# Fitting a nanobody to a helical patch on an Aeribacillus HPr domain

An exposed patch of helix poses an awkward chemical problem: a binder has to cover protruding aliphatic side chains without stranding the polar groups around them. Here the patch belonged to an HPr domain-containing protein from Aeribacillus, and the binder was a 126-residue nanobody.

Target sequence: MKKHEISVYLTKEMEPEYVISLVHEAIKFNSYILFQTKKLQLNAKSVLSMLGFSAFLEGHVVISAEGEDSLEAVKNLQDFLSPKCSKATSLA

Starting nanobody: EVQLQASGGGLVQAGGSLRLSCAASGRTDSIAITAWFRQAPGKEREFVTAILFIVDYTSYTDSVKGRFTISRDNAKNTVYLEMNSLKPEDTAVYYCATVISDSVSDFYSEKEYDYWGQGTQVTVSS

The two are predicted to dock like this:
Amino acid sequence: MKKHEISVYLTKEMEPEYVISLVHEAIKFNSYILFQTKKLQLNAKSVLSMLGFSAFLEGHVVISAEGEDSLEAVKNLQDFLSPKCSKATSLA
Amino acid sequence: EVQLQASGGGLVQAGGSLRLSCAASGRTDSIAITAWFRQAPGKEREFVTAILFIVDYTSYTDSVKGRFTISRDNAKNTVYLEMNSLKPEDTAVYYCATVISDSVSDFYSEKEYDYWGQGTQVTVSS
């Protein structure tokens, strides 16, 4: 089973509609997808979990995907989140 | 087990208003999301609006934004749909639906909802 992870550094708060759009991006993929911080682990496909705990998605967040499309999943979600990331992925 | 009773439909002229009610009974403290769907004659049932209870978030399909308001009264276990500035295109049978699962992904999709009320007819004449 394929598994891929990517780290992002979230510097901007996500509005509820952005979080809902993020969930909809995640459901395009068959992989099991988690957002992980030091304190919690969120199912990226659960709209209630993501909305309820989105305030904790700040700083260093690991996006993990497990499944046949796991690489595509983490790349797509990283791209989707790029407006909310600045320092960890933009050291150019 | 959740039972839903939808009511409040009727005949109204264009520009008019109606308030629909969705009264819930049974395991009402477990309800996570309540939504309204509608079905016009010859068309598929479509999402209108939802209220996500725990996060107190409301969502609306574009064609009703600014005209429709979803709300809840926890004391009465009832969700309301206030419909203003009604148009002939709003004519449909309106259904309320609910789900008690906390793992919902796509609350726009009718397939996510386990419990459905009987429809209430809304007819908007010109």

Numbering is sequential along each chain and follows no antibody scheme. Nothing was measured: the structures were predicted, and each effect came from comparing one computed interface with another.

The site comprised a helical stretch from target P16 to I27, a loop carrying K45 and S46, and a helix running from V47 to G52. The nanobody's CDR1 and CDR2 met L48, CDR2 extended over L51, P16 and I20, and CDR3 ran along K45 to V47 and across to I20 and H24. Each candidate added one mutation to the best design so far, the incumbent.

## K111R

K111R, placed in the starting design, left predicted binding about where it was. Neither lysine nor arginine at this CDR3 position made steady contact with the target, so the swap preserved a positive charge away from the interface. It was not kept.

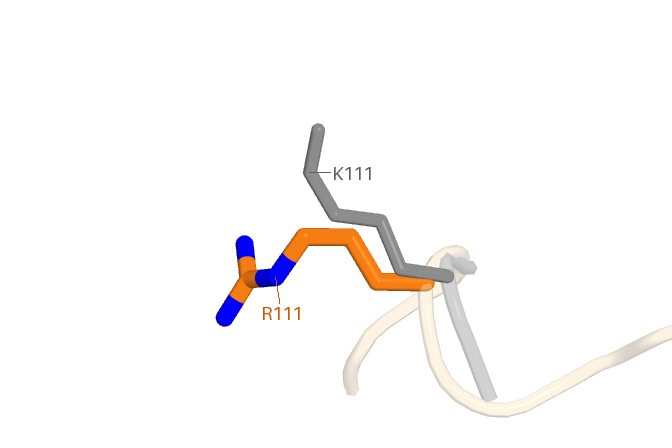
Binder K111R, with no target residue near enough to draw; close-ups show the old side chain in gray, the new one in orange and target residues in blue. Throughout, dashed lines are the polar contacts of just the one model drawn; some don't hold up in repeat predictions, and the text doesn't count them.

## D102Y

Adding D102Y should, by the prediction, make binding weaker. This CDR3 residue kept its backbone hydrogen bond to target S46, and the tyrosine added packing against L48, so the contacts do not explain the loss. The aspartate, which stayed, may help shape the loop.

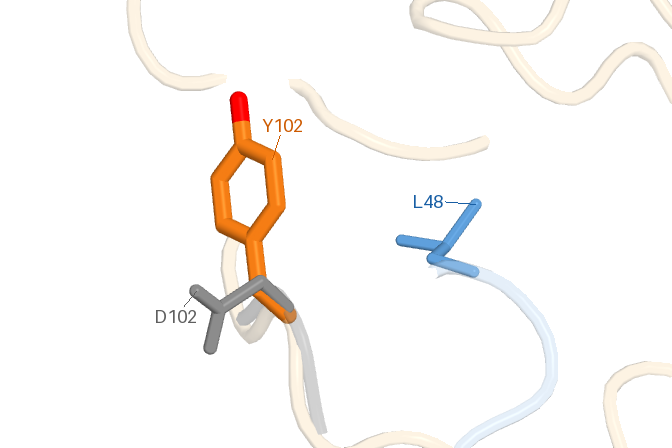
Binder D102Y beside target L48.

## F107E

The computed call on F107E was strongly unfavorable. The CDR3 phenylalanine had lain against target I20 and V47, bridging the two helical stretches; with glutamate, the model could not place the nanobody reliably. A carboxylate is probably too costly to bury between those aliphatic side chains. F107 was retained.

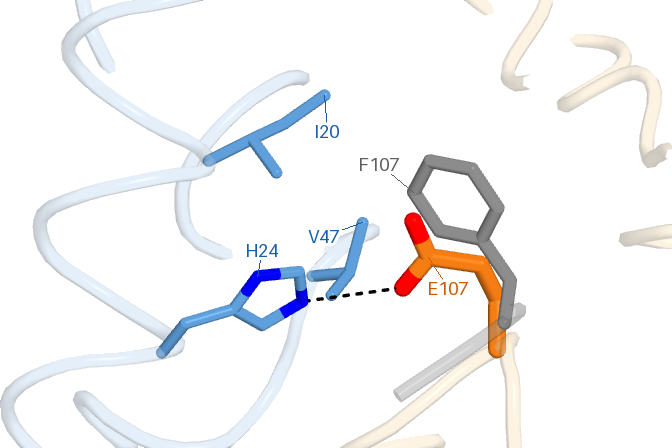
Binder F107E with target I20, H24 and V47.

## Y108S

Y108S was expected to leave the complex essentially unchanged. The tyrosine, next along CDR3, had rested on target H24, whereas serine made no lasting contact. That ring contact apparently contributed little, but with nothing gained the incumbent stood.

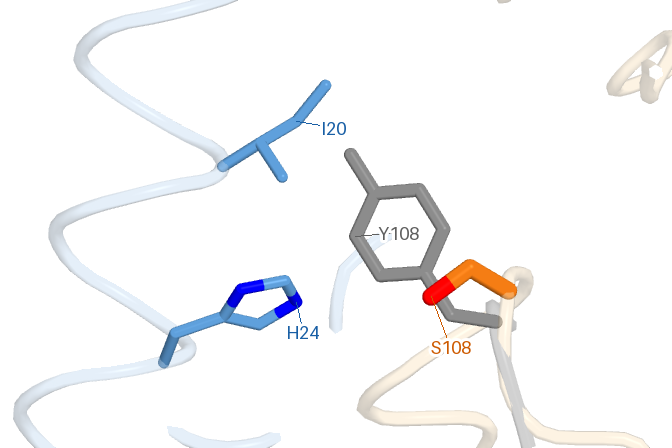
Binder Y108S with target I20 and H24.

## Y57A

If Y57A were made, binding would probably be severely compromised. The CDR2 tyrosine had spanned target P16, I20 and L51, and the alanine variant had no dependable docking arrangement. A methyl group presumably cannot cover the nonpolar surface that the ring did, and Y57 stayed.

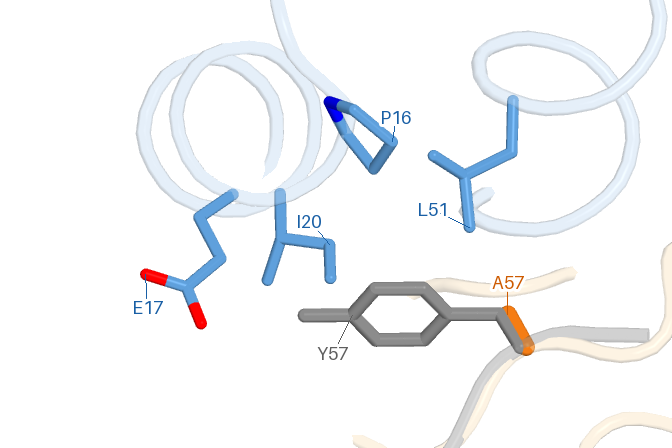
Binder Y57A, laid onto the earlier design's pose, with target P16, E17, I20 and L51.

## I33A

I33A shifted predicted binding sharply for the worse and was dropped. The CDR1 isoleucine had packed against target L48, and without it the placement of the nanobody became uncertain. Its branched side chain likely helps enclose the leucine, though it may also support the neighboring loops.

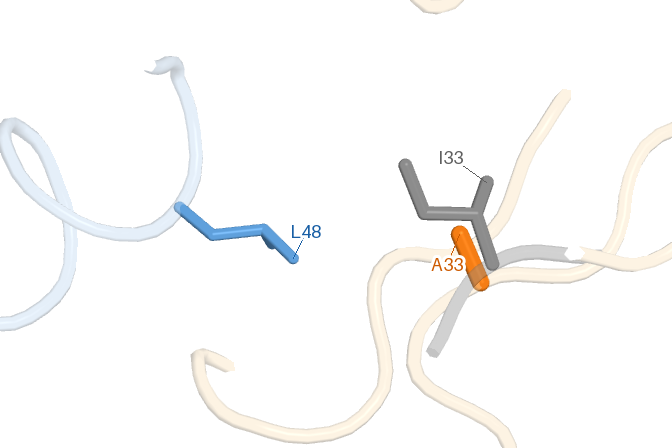
Binder I33A beside target L48.

## Y108H

Adding Y108H should make little difference to modelled binding. Histidine only grazed target H24, where tyrosine had packed against it. Together with the serine result, this suggested a tolerant position at the edge of the site. The tyrosine remained.

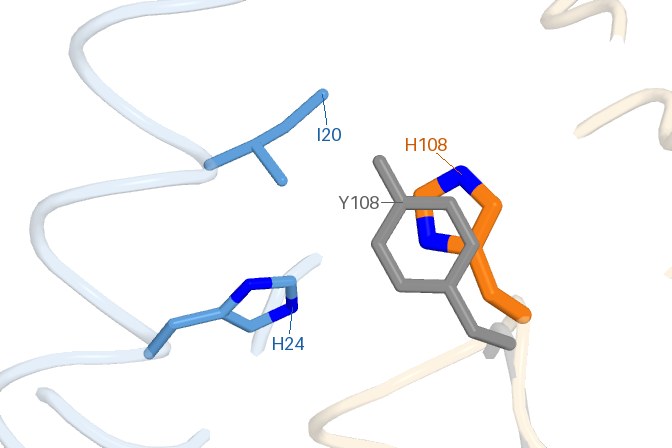
Binder Y108H with target I20 and H24.

## V104L

V104L drew an unfavorable prediction and was set aside. The main-chain hydrogen bond between this CDR3 residue and target V47 survived, the leucine added packing on V47, and binder Y57 picked up target E17. Those gains do not account for the result; perhaps β-branched valine better suits the local backbone.

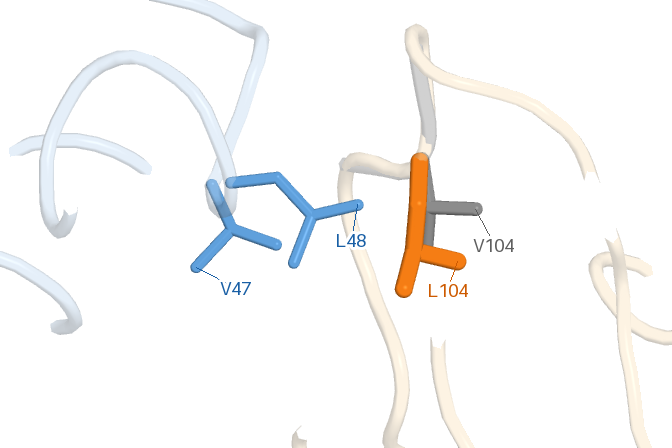
Binder V104L with target V47 and L48.

## L52P

L52P was expected to weaken the complex. Proline at this CDR2 position still packed on target L48, as leucine had, while binder Y57 gained contact with target E17 and binder V104 with target V47. The cost may lie in proline's shorter reach or constrained backbone, since no contact was lost. L52 was kept.

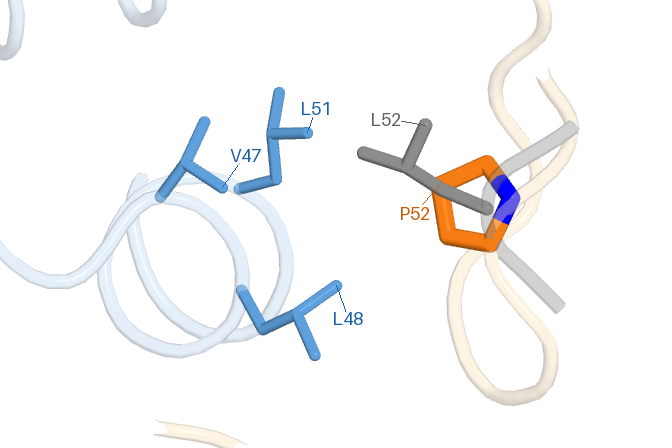
Binder L52P with target V47, L48 and L51.

## A32K

With A32K, binding would probably be improved. The CDR1 alanine had only brushed target L48, but lysine packed against it, and binder V104 now did so too. Lysine's methylene chain can cover a hydrophobic neighbor while its amine stays in water, which plausibly explains the gain. This candidate became the incumbent.

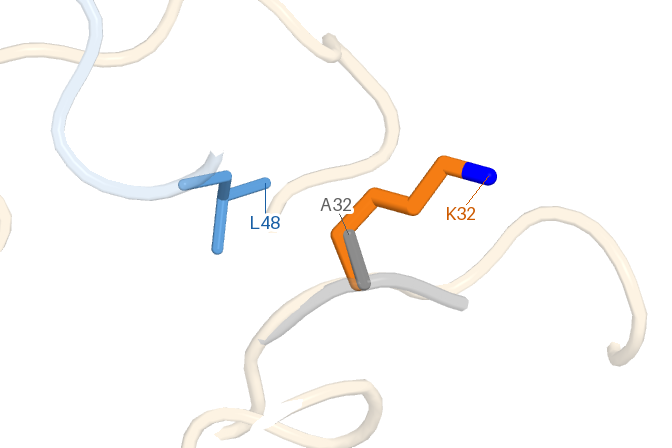
Binder A32K beside target L48.

## D106N

D106N, placed in the A32K incumbent, shifted predicted binding unfavorably. The CDR3 aspartate had made only glancing contact with target H24 and I27, whereas asparagine packed on H24. The closer contact evidently did not help, perhaps because a carboxylate is the better partner for histidine. D106 stayed.

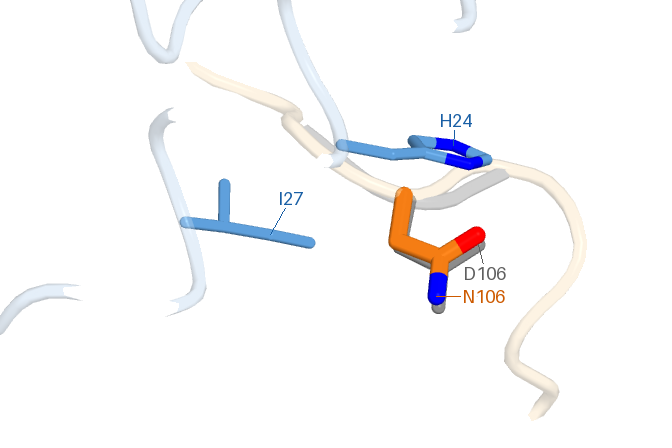
Binder D106N with target H24 and I27.

## S103D

Adding S103D should make modelled binding weaker. The CDR3 serine had lightly touched target K45 and S46, but aspartate held no steady contact, even with that lysine nearby. In CDR2, binder L52 lost target L48 while binder I54 gained target L48 and G52, suggesting a less favorable seating of the loops. The mutation was dropped.

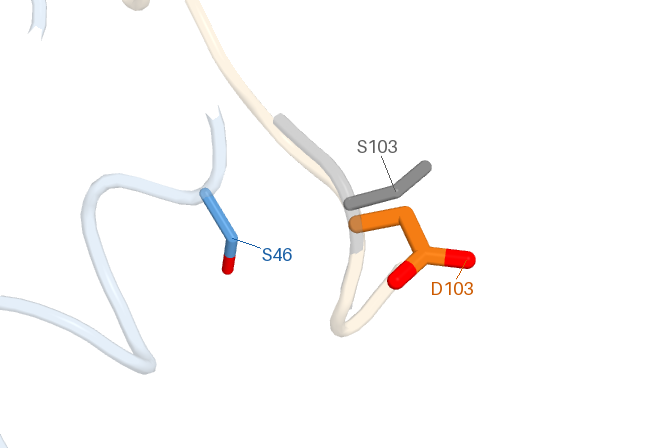
Binder S103D beside target S46.

## F53P

The computed verdict on F53P was strongly favorable. Neither phenylalanine nor proline at this CDR2 position made steady contact with the target, so direct contacts offer no explanation. Proline may hold the loop in a shape that presents binder L52, V55 and Y57 well. The design carrying A32K and F53P became the incumbent.

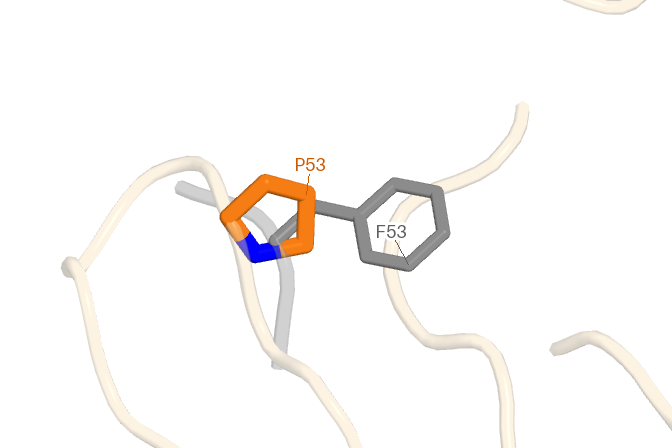
Binder F53P, with no target residue near enough to draw.

## K32A

The reversion K32A was expected to weaken the complex. Alanine again only skimmed target L48, and binder I33 and V104 both lost their packing on it. The lysine thus still mattered alongside P53, apparently by helping its neighbors close around the leucine, and it was retained.

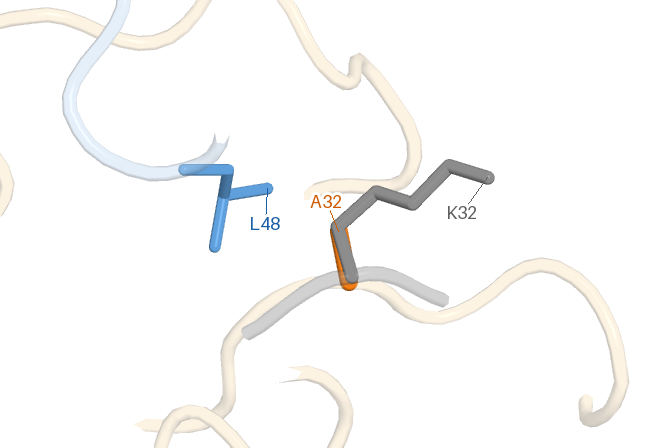
Binder K32A beside target L48.

## S103K

If S103K were made, binding would probably be little affected. Lysine kept the serine's faint contact with target K45 but not with S46, and binder D106 gained packing on target H24. A flexible side chain here can presumably escape into solvent. The incumbent stood.

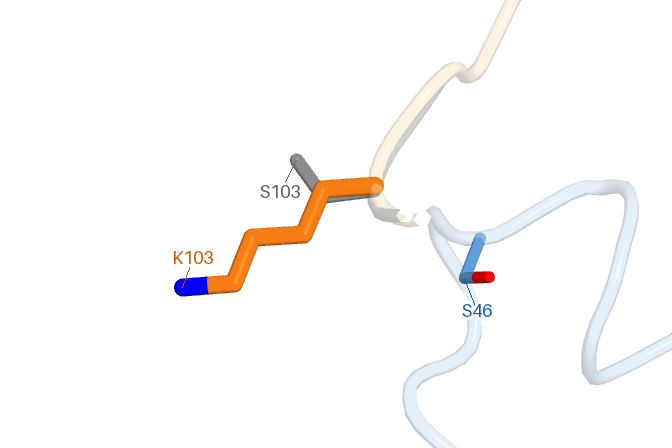
Binder S103K beside target S46.

## L52Y

L52Y shifted predicted binding heavily for the worse and was discarded. Leucine had fitted against target L48, but with tyrosine no convincing complex emerged. The ring is probably too bulky for the space. Since proline had also fared worse, the position seems to need something close to leucine's size and shape.

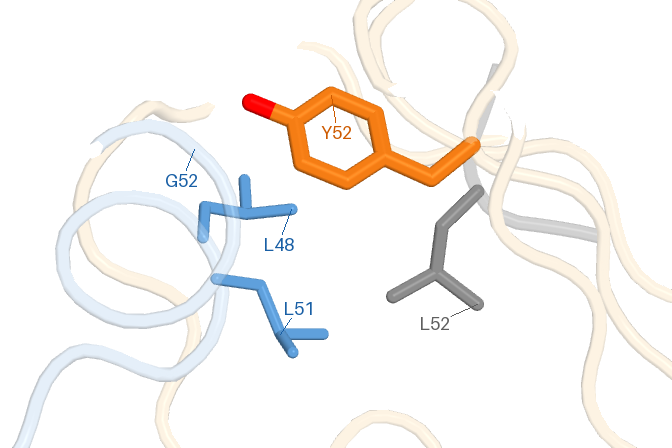
Binder L52Y with target L48, L51 and G52.

## S103N

Adding S103N should leave modelled binding much the same, and it was not adopted. Asparagine grazed target N43 and K45 instead of K45 and S46. Of the replacements at this position only aspartate had hurt, which may reflect its negative charge, although it was tested before F53P was present.

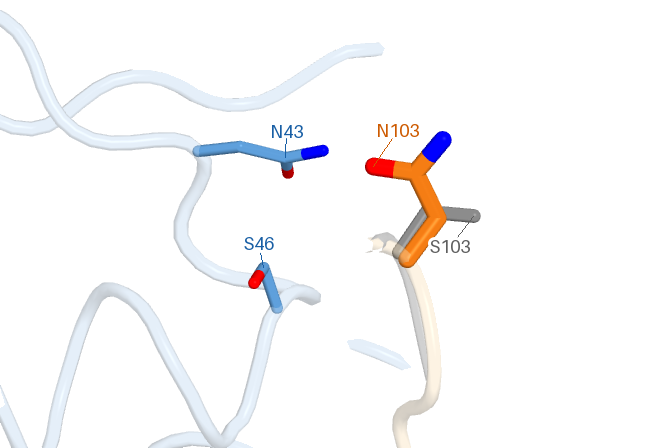
Binder S103N with target N43 and S46.

## The resulting design

The best design carried A32K and F53P. Its interface was modelled with confidence, and its predicted binding was far better than that of the starting nanobody.

Final sequence: EVQLQASGGGLVQAGGSLRLSCAASGRTDSIKITAWFRQAPGKEREFVTAILPIVDYTSYTDSVKGRFTISRDNAKNTVYLEMNSLKPEDTAVYYCATVISDSVSDFYSEKEYDYWGQGTQVTVSS

Relative to the start, binder K32 and V104 had joined the packing around target L48. Binder Y57 now also packed on and hydrogen-bonded to target E17, and binder D106 hydrogen-bonded to target H24.

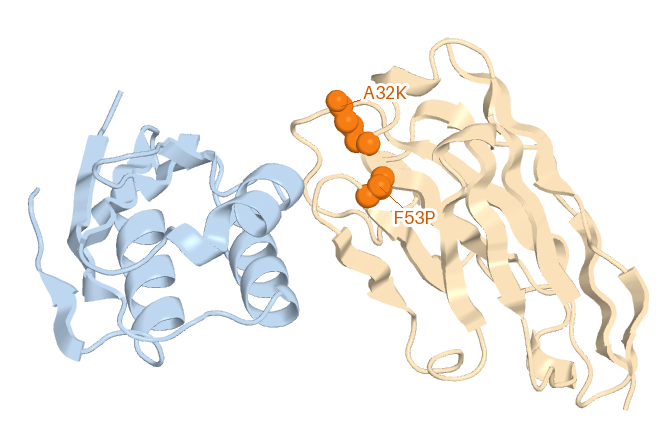
The whole final complex, with the target in pale blue, the binder in pale orange and the side chains that differ from the start as orange spheres.

## What this target wants from a binder

The predictions favor a close aliphatic collar around target L48: a long side chain such as lysine at binder position 32, isoleucine at 33, leucine at 52 and valine at 104. They also favor large aromatic side chains across the neighboring nonpolar surface, with binder Y57 on target P16, I20 and L51, and binder F107 on target I20 and V47.

The favored designs retained hydrogen bonds from binder D102, V104 and S105 to target S46, V47 and K45, respectively, each involving backbone. Aspartate was preferred at binder 102 and at 106, near target H24. Proline was strongly preferred to phenylalanine at binder 53, probably for loop shape, while 108 and 111 tolerated the substitutions tried.

The predictions argue most strongly against trimming binder I33 or Y57 to alanine, replacing F107 with an acid, or crowding position 52 with tyrosine. They also disfavor alanine at 32, proline at 52 and aspartate at 103. Extra contact alone was a poor guide: tyrosine at 102, leucine at 104 and asparagine at 106 all added packing, yet each was predicted to bind less well.